# Side-chain swaps in a minibinder against a DUF4253 protein

The site on this DUF4253 domain-containing protein from Chitinophaga mixes aromatic and aliphatic side chains with charged groups, most of them acidic. A binder has to cover the nonpolar surface while leaving the polar groups either water or a suitable partner.

Target sequence: MSRILLSLSLATVLCSCGVSGKQKFPSSAKDYALADAMHYDHTVIDALREIVPGNINRLKPTSDEAIDNTKLGDALQFEYEINAENAEYYEQLRSSLKKQGYLLFKSEENFGTTPDKFAVLKSKDQFDIVKFRATTGANYNISNDSIMLKLHEWYGEQPFDITGADADWVEVHLLKITHPTAQSFAKEVSAFCPDLIEQGAETEENLAAEMMQTRRLFLWWD

Starting 65-residue minibinder: MEEKFKEKVKKAKPSEKNFIGVEMLENGFTVAEAKKIFREERPDLPLLYEDSHFIIKQVKKLKKK

Predicted complex (target, then binder):
């Protein structure tokens, strides 16, 4: 116990409120106050501080008059860069938070122009991620309800984890995608989200191949 | 030429991925060629179809100025 505290002592001394043992970074009184204000468990802060070095901020549900998402409450948001060395830690964090009733997801994809952002939402229903972000395909007159309905329909045939959402995109990790089903699913997906073909994969065959190679699907309406 | 970019891809941080892609296209690589190099050298950090879109848009911006 004491050696672990010494290994964190530089950061722990600065915060004075650090939790022992497992954390790379100390949980601060400010972090705990934020959690208290949101009615989040302090264990969520401690789990984040295992790997998150920077500021943890409050993220409000995205405002949309057509979407009643205020009951979801606020989320925690932070900057993070996933790489080959830490990807396993990120996935372990996501799994740990899920067991506690919290969903970890990418909240901003910035393609390298600025750091990406990730969020934690208190919920056991992953579809709340899309509702929280009020995701729409406005340029295609596709509502949040239509996206939510379509995702529910697809989940029944292609189970997935929702791993990210913003105002105009959703990311999922596909749990059971197989070569025979990928072609027909790519066709369904591209019909609902034309930008995947027109501005991305170029062909349904390429989209299917990429889904098989990566086990993920990134939908956007530009 | 190609070896230069293979080395850059091999060493790339996630935040550098798409800007290396932009540089490759500026130096005459196609999107397909860039995707292949990333897939072969960094299967943990592929150029995805949404990255291709971003890269193409950035190259167009640079050519206007």
């Amino acid at each position: 116990m004491s050696r672990i505290l010494l290994s964190l002592s530089l950061a722990t001394v600065l915060c004075s409120c650090g939790v022992s043992g497992k954390q790379k970074f100390p949980s601060s009184a400010k972090d705990y106050a934020l959690a208290d204000a949101m009615h989040y468990d302090h264990t969520v802060i401690d789990a984040l501080r295992e790997i998150v070095p920077g500021n943890i901020n409050r993220l409000k549900p995205t405002s949309d008059e057509a979407i009643d998402n205020t009951k979801l409450g606020d989320a925690l948001q932070f900057e993070y860069e996933i790489n080959a060395e830490n990807a396993e830690y990120y996935e372990q964090l996501r799994s740990s938070l899920k067991k506690q009733g919290y969903l970890l997801f990418k909240s901003e994809e910035n393609f390298g122009t600025t750091p990406d952002k990730f969020a934690v939402l208190k919920s056991k229903d992953q579809f709340d991620i899309v509702k929280f972000r009020a995701t729409t395909g406005a340029n295609y007159n596709i509502s949040n309800d239509s996206i939510m309905l379509k995702l529910h329909e697809w989940y029944g045939e292609q189970p997935f984890d929702i791993t990210g959402a913003d105002a105009d995109w959703v990311e999922v990790h596909l749990l059971k995608i197989t070569h025979p089903t990928a072609q027909s699913f790519a066709k369904e997906v591209s019909a609902f989200c034309p930008d995947l073909i027109e501005q991305g994969a170029e062909t349904e065959e390429n989209l299917a191949a990429e889904m098989m190679q990566t086990r993920r699907l990134f939908l956007w309406w530009d | 030429m190609e070896e230069k970019f293979k080395e850059k891809v091999k060493k790339a941080k996630p935040s550098e991925k798409n800007f290396i892609g932009v540089e490759m296209l500026e130096n005459g690589f196609t999107v397909a060629e860039a995707k292949k190099i990333f897939r072969e050298e960094r299967p943990d950090l592929p150029l995805l179809y949404e990255d291709s879109h971003f890269i193409i848009k950035q190259v167009k911006k640079l050519k206007k100025k």

All structures and binding effects described here come from computational prediction, not from experiment. Each variant is compared with the parent sequence, the best design at that point. Residues belong to the binder unless labelled as the target's.

## L48T and E50Y

Loop residue L48 rests against target E210 and R216. E50, in helix 4, forms a salt bridge with target R216 and touches target F111, F218 and W220. Relative to the parent sequence, predicted binding deteriorates sharply. No reliable binding arrangement emerges. Tyrosine may be too bulky here, but the two swaps cannot be judged separately.

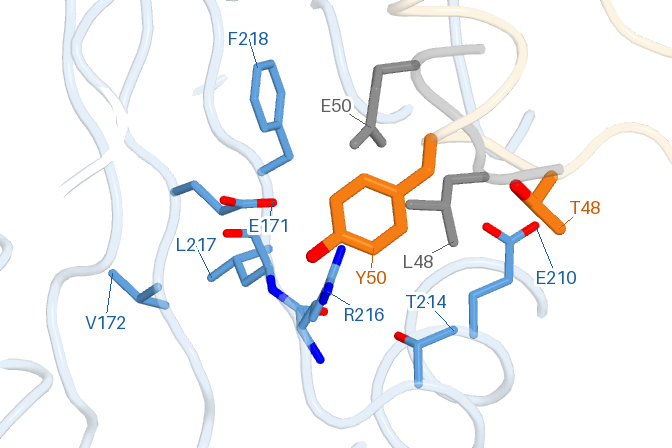
E50Y and L48T near target E210, R216 and F218, with old side chains gray, new ones orange and target residues blue. Only one of the repeated predictions is pictured each time, with dashes for its possible hydrogen bonds; the text follows the consensus of the predictions, so the two can differ.

## S15K

S15, in helix 2, hydrogen-bonds to target E81. The swap probably makes no real difference to predicted affinity. Lysine only grazes target E81 and G112, suggesting that the serine's bonds contribute little.

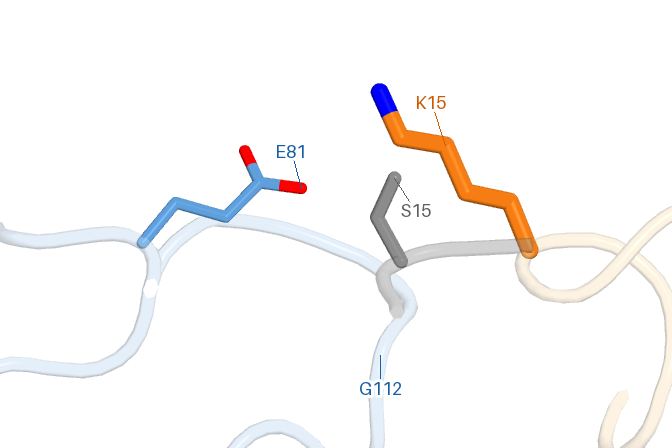
S15K beside target E81 and G112.

## F19L and H53F

F19, in helix 2, lies against target G112 and T113. H53, in helix 4, hydrogen-bonds to target Q199 and touches target W220. Following these swaps, the modelled complex is less stable. L19 loses steady contact, while F53 spreads over target residues including L196, F218 and W220. Phenylalanine's inability to hydrogen-bond may matter, though either swap could be responsible.

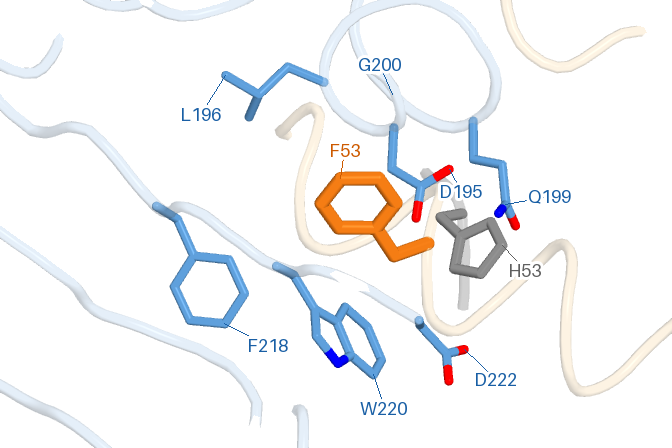
H53F among target L196, Q199, F218 and W220.

## Y49W and F54Y

Y49, in helix 4, nestles among target L196, G200, A201, L207, E210, F218 and W220, hydrogen-bonding to the backbone of target F218. Along the same helix, F54 touches target F111 and T113. Predicted binding deteriorates greatly, and the binder has no dependable placement. Tryptophan may not fit the tyrosine's pocket, but its effect is not isolated.

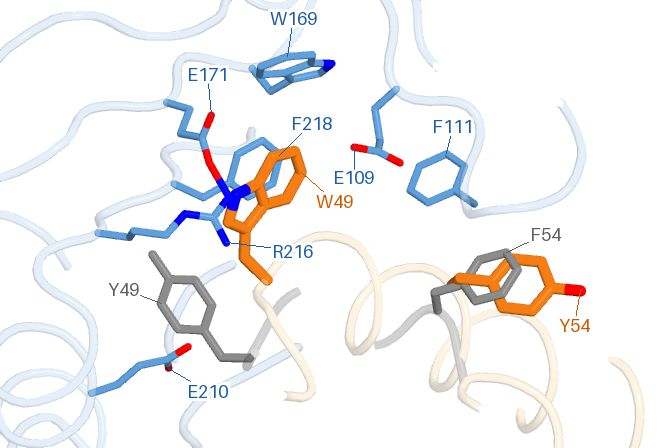
Y49W and F54Y near target F111, W169, E210 and F218.

## S15K and F54Y

S15 bonds to target E81, and F54 leans on target F111 and T113. This pair probably brings a loss in predicted affinity. K15 rests against target E81, while Y54 keeps target F111 but loses target T113. Since S15K alone is neutral, the added hydroxyl at position 54 is the likelier cause.

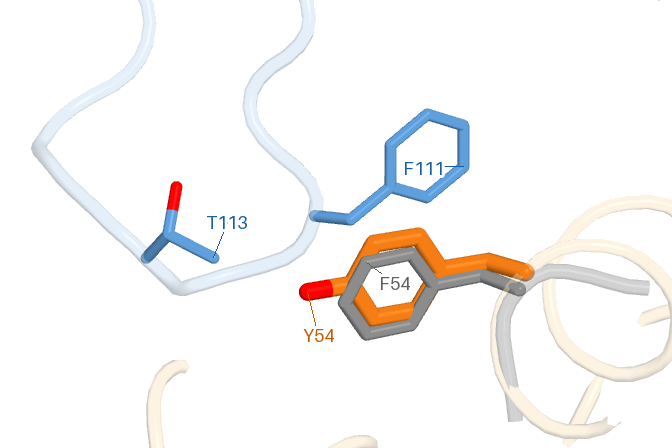
F54Y beside target F111 and T113.

## E50W

E50 pairs with target R216 beside the target's aromatic rings. With tryptophan there, the modelled complex is far less stable. It settles into no convincing arrangement, plausibly because the large indole lacks room.

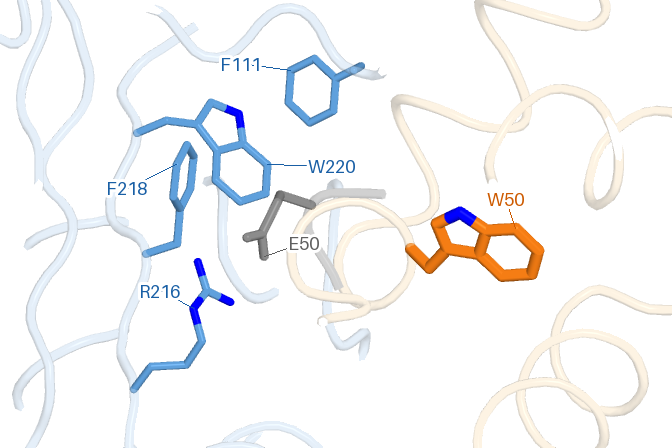
E50W laid onto the parent's pose, near target F111, R216, F218 and W220.

## K13R and P14D

Loop residue K13 brushes target E81, and P14, in helix 2, contacts target E81 and N83. Relative to the parent sequence, predicted binding deteriorates. Neither new residue holds a steady contact. Aspartate may be repelled by target E81, although the arginine's share is unknown.

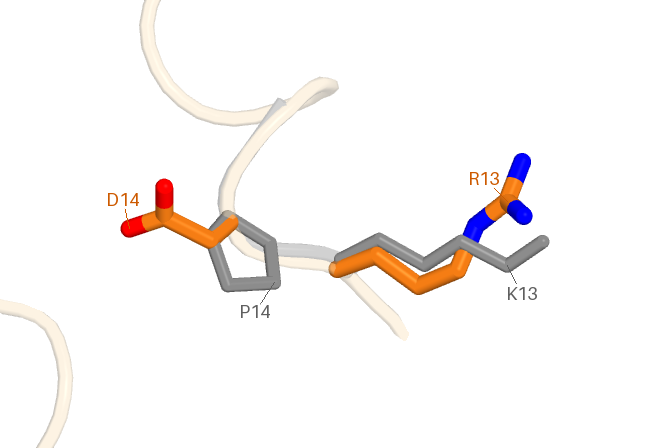
P14D and K13R, with the old binder laid onto the new pose.

## H53Y

H53 hydrogen-bonds to the side chain and backbone of target Q199 and touches target W220. The prediction is a large gain in affinity, and this variant becomes the parent sequence.

The binder shifts, setting Y53 against target F111, W169, F218 and W220, with a hydrogen bond to target D168. K57 gains a salt bridge to the same aspartate, S52 bonds to the backbone of target Q199, and I56 leans on that glutamine. Tyrosine probably suits this spot because it offers both a ring for the aromatic cluster and a hydroxyl for the neighbouring carboxylate.

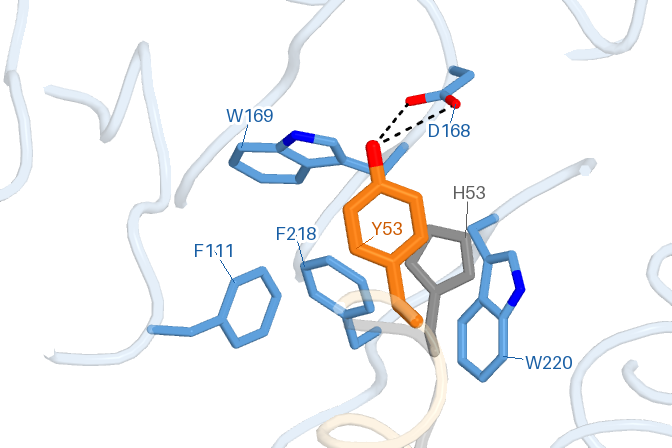
H53Y among target F111, D168, W169, F218 and W220, with the old binder laid onto the new pose.

## Y49K and E50D

Y49 fills its largely nonpolar pocket, while E50 meets target R216 and F218. Following these swaps, the modelled complex is much less stable and has no trustworthy geometry. Burying a charge in place of a ring is probably costly, though the shorter acid may also contribute.

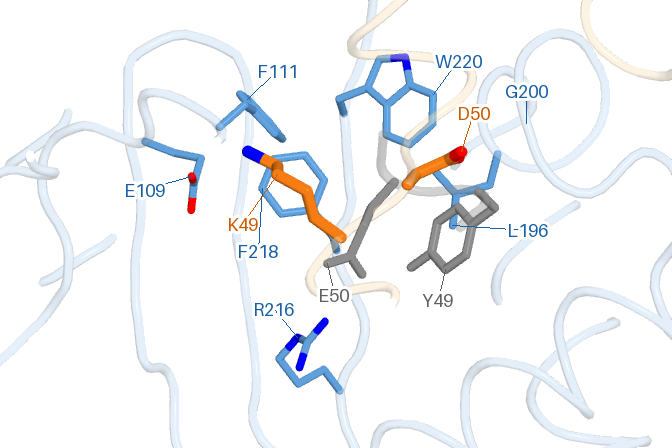
Y49K and E50D laid onto the parent's pose, near target L196, R216, F218 and W220.

## Y49P

Besides filling the pocket, Y49 bonds through its backbone to target E210. Predicted binding deteriorates sharply. The binder shifts, and P49 touches only target E210. Proline has neither the ring's reach nor a backbone NH, which likely explains the loss.

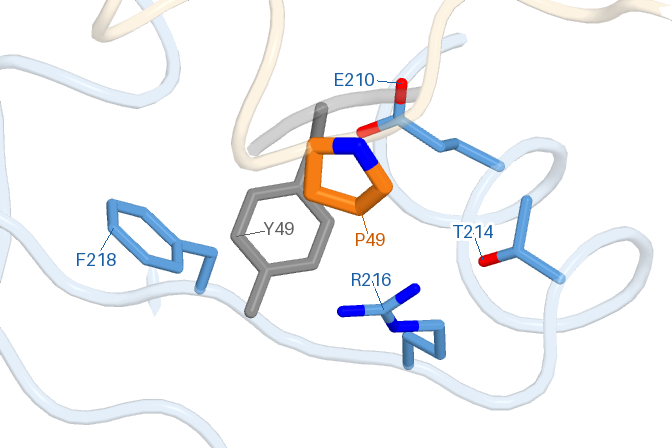
Y49P near target E210, T214, R216 and F218, with the old binder laid onto the new pose.

## F19S and D51V

F19 rests on target T113, and D51, in helix 4, skims target F111. A large loss in affinity is expected, with no reliable placement of the binder. These modest contacts do not explain so large an effect.

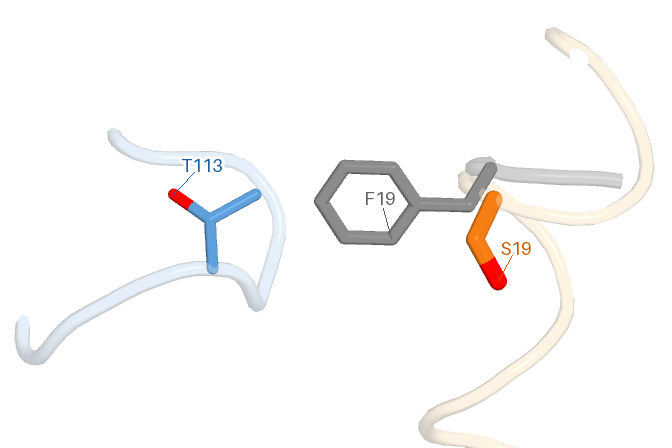
F19S laid onto the parent's pose, beside target T113.

## L48F and E50L

L48 touches target E210, and E50 pairs with target R216. After the swaps, the modelled complex is far less stable and its arrangement uncertain. Nonpolar bulk on either side of Y49 may disturb its seating, but neither swap is isolated.

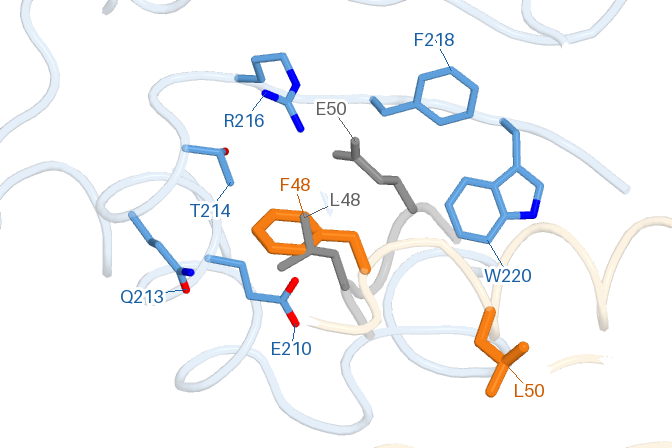
L48F and E50L laid onto the parent's pose, near target E210, R216 and F218.

## E50L and K60R

E50 and K60, both in helix 4, form salt bridges with target R216 and D222, respectively. Predicted binding deteriorates greatly, leaving no dependable complex. Arginine preserves the positive charge, so suspicion falls on the branched leucine, without proof.

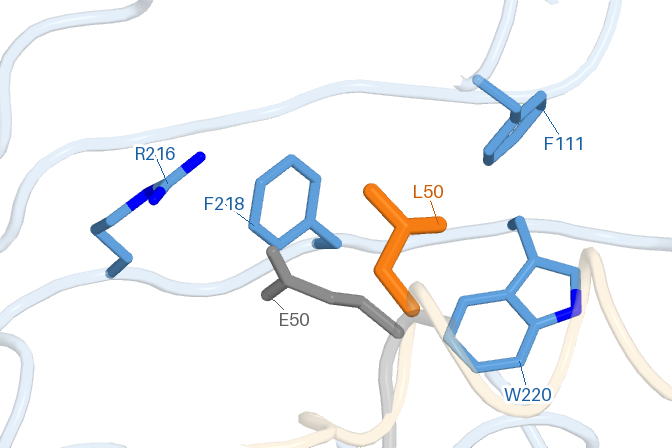
E50L near target F111, R216, F218 and W220.

## E50A

E50 pairs with target R216 and touches target F218, but also lies near the like charge of target E171. There is probably no real difference in predicted affinity, and the parent sequence keeps E50. Alanine retains only the contact with target F218. The salt bridge thus appears dispensable, perhaps because removing the acid also relieves repulsion. Size and shape seem to matter more here than charge.

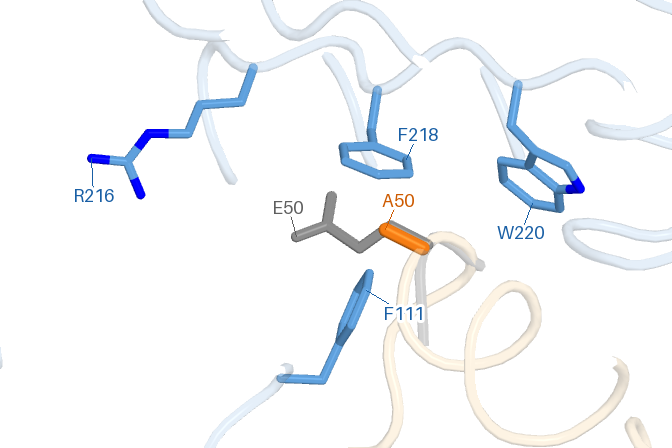
E50A near target F111, R216, F218 and W220.

## K4E

K4, in helix 1, has no lasting contact with the target. Following the charge reversal, the modelled complex is about equally stable. E4 also stays clear of the target, which probably explains the indifference.

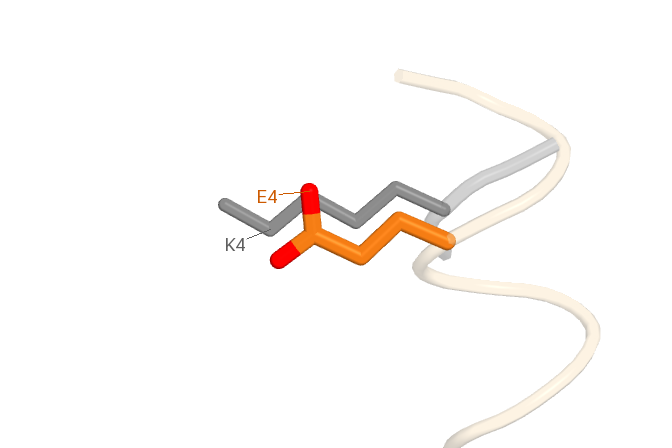
Close-up of K4E on the binder.

## F19L and V31L

F19 lies on target T113, while V31, in helix 3, grazes target Q199 and G200. Predicted binding improves, and both swaps enter the parent sequence. L19 keeps the contact with target T113, and L31 only brushes target Q199. Nearby, K35 trades its salt bridge with target E210 for a hydrogen bond to the backbone of target G200. Subtle repacking may be responsible, but neither swap can be credited alone.

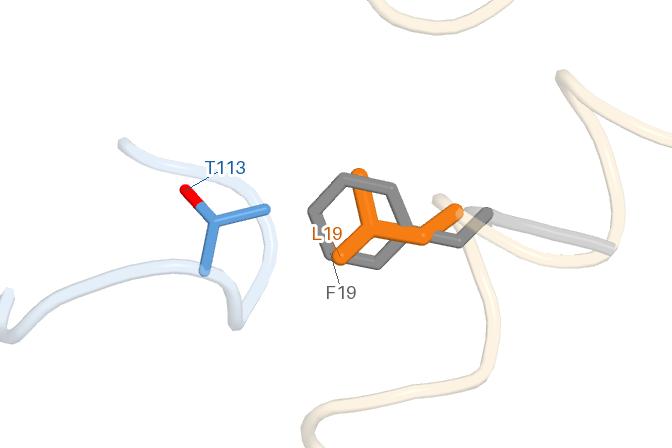
F19L beside target T113.

## K57Y

K57, in helix 4, forms a salt bridge with target D168 and lies against target D222. The prediction is a large loss in affinity, with no credible bound arrangement. A neutral ring presumably cannot replace a flexible cation between these acids.

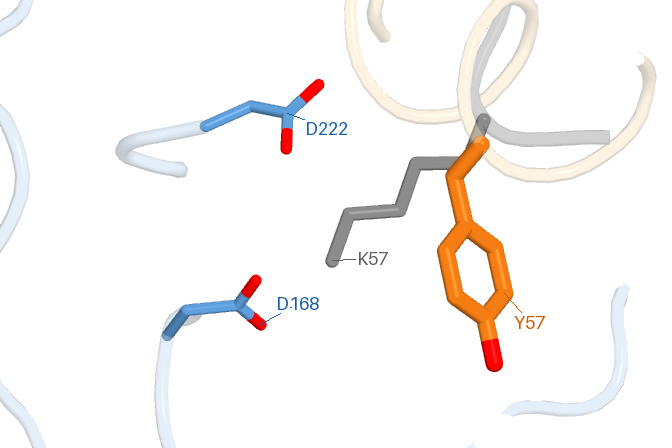
K57Y laid onto the parent's pose, near target D168 and D222.

## K35L

K35, in helix 3, hydrogen-bonds to the backbone of target G200. Following the swap, the modelled complex is much less stable. Leucine makes only glancing contact with that glycine, and its lack of a side-chain donor is the likely reason for the loss.

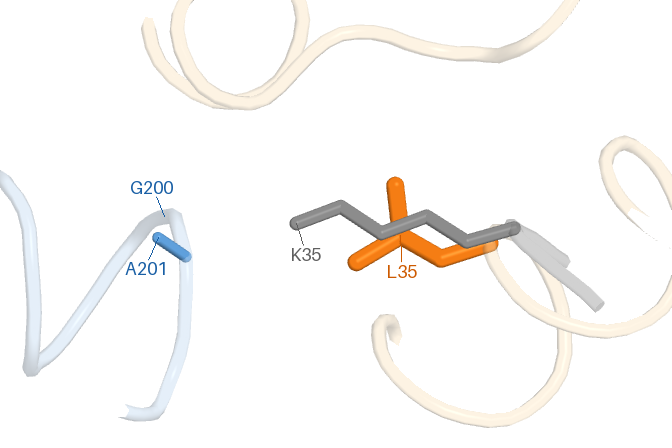
K35L beside target G200 and A201.

## The design with F19L, V31L and H53Y

The best design overall carries these three swaps. It is predicted to bind far better than the starting sequence, with a confidently modelled interface.

Final sequence: MEEKFKEKVKKAKPSEKNLIGVEMLENGFTLAEAKKIFREERPDLPLLYEDSYFIIKQVKKLKKK

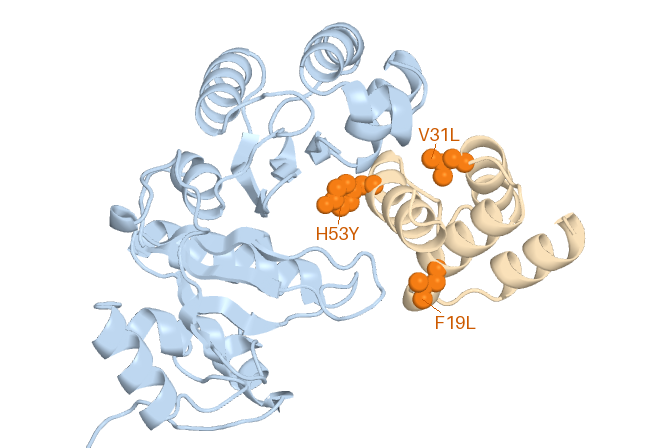
The whole final complex, with the target pale blue, the binder pale orange and the side chains changed by F19L, V31L and H53Y as orange spheres.

## What this target wants from a binder

The predictions favor an interface carried by two tyrosines on helix 4, each combining ring packing with a hydrogen bond. Y49 fills the pocket around target L196, L207 and F218, while Y53 joins the aromatic cluster and reaches target D168. They also favor lysines around this core: K57 beside target D168 and D222, and K35 at the backbone of target G200. K60 pairs with target D222, although its contribution is not tested alone.

Nonpolar F54 and L19 cover the target's loop around T113, with L19 favored in the company of L31 and Y53. Position 50 accepts glutamate or alanine, and positions 4 and 15 tolerate the charge changes tried.

The predictions argue against replacing Y49, putting a bulky side chain at position 50, exchanging K35 or K57 for a hydrophobic residue and, less certainly, adding a hydroxyl to F54.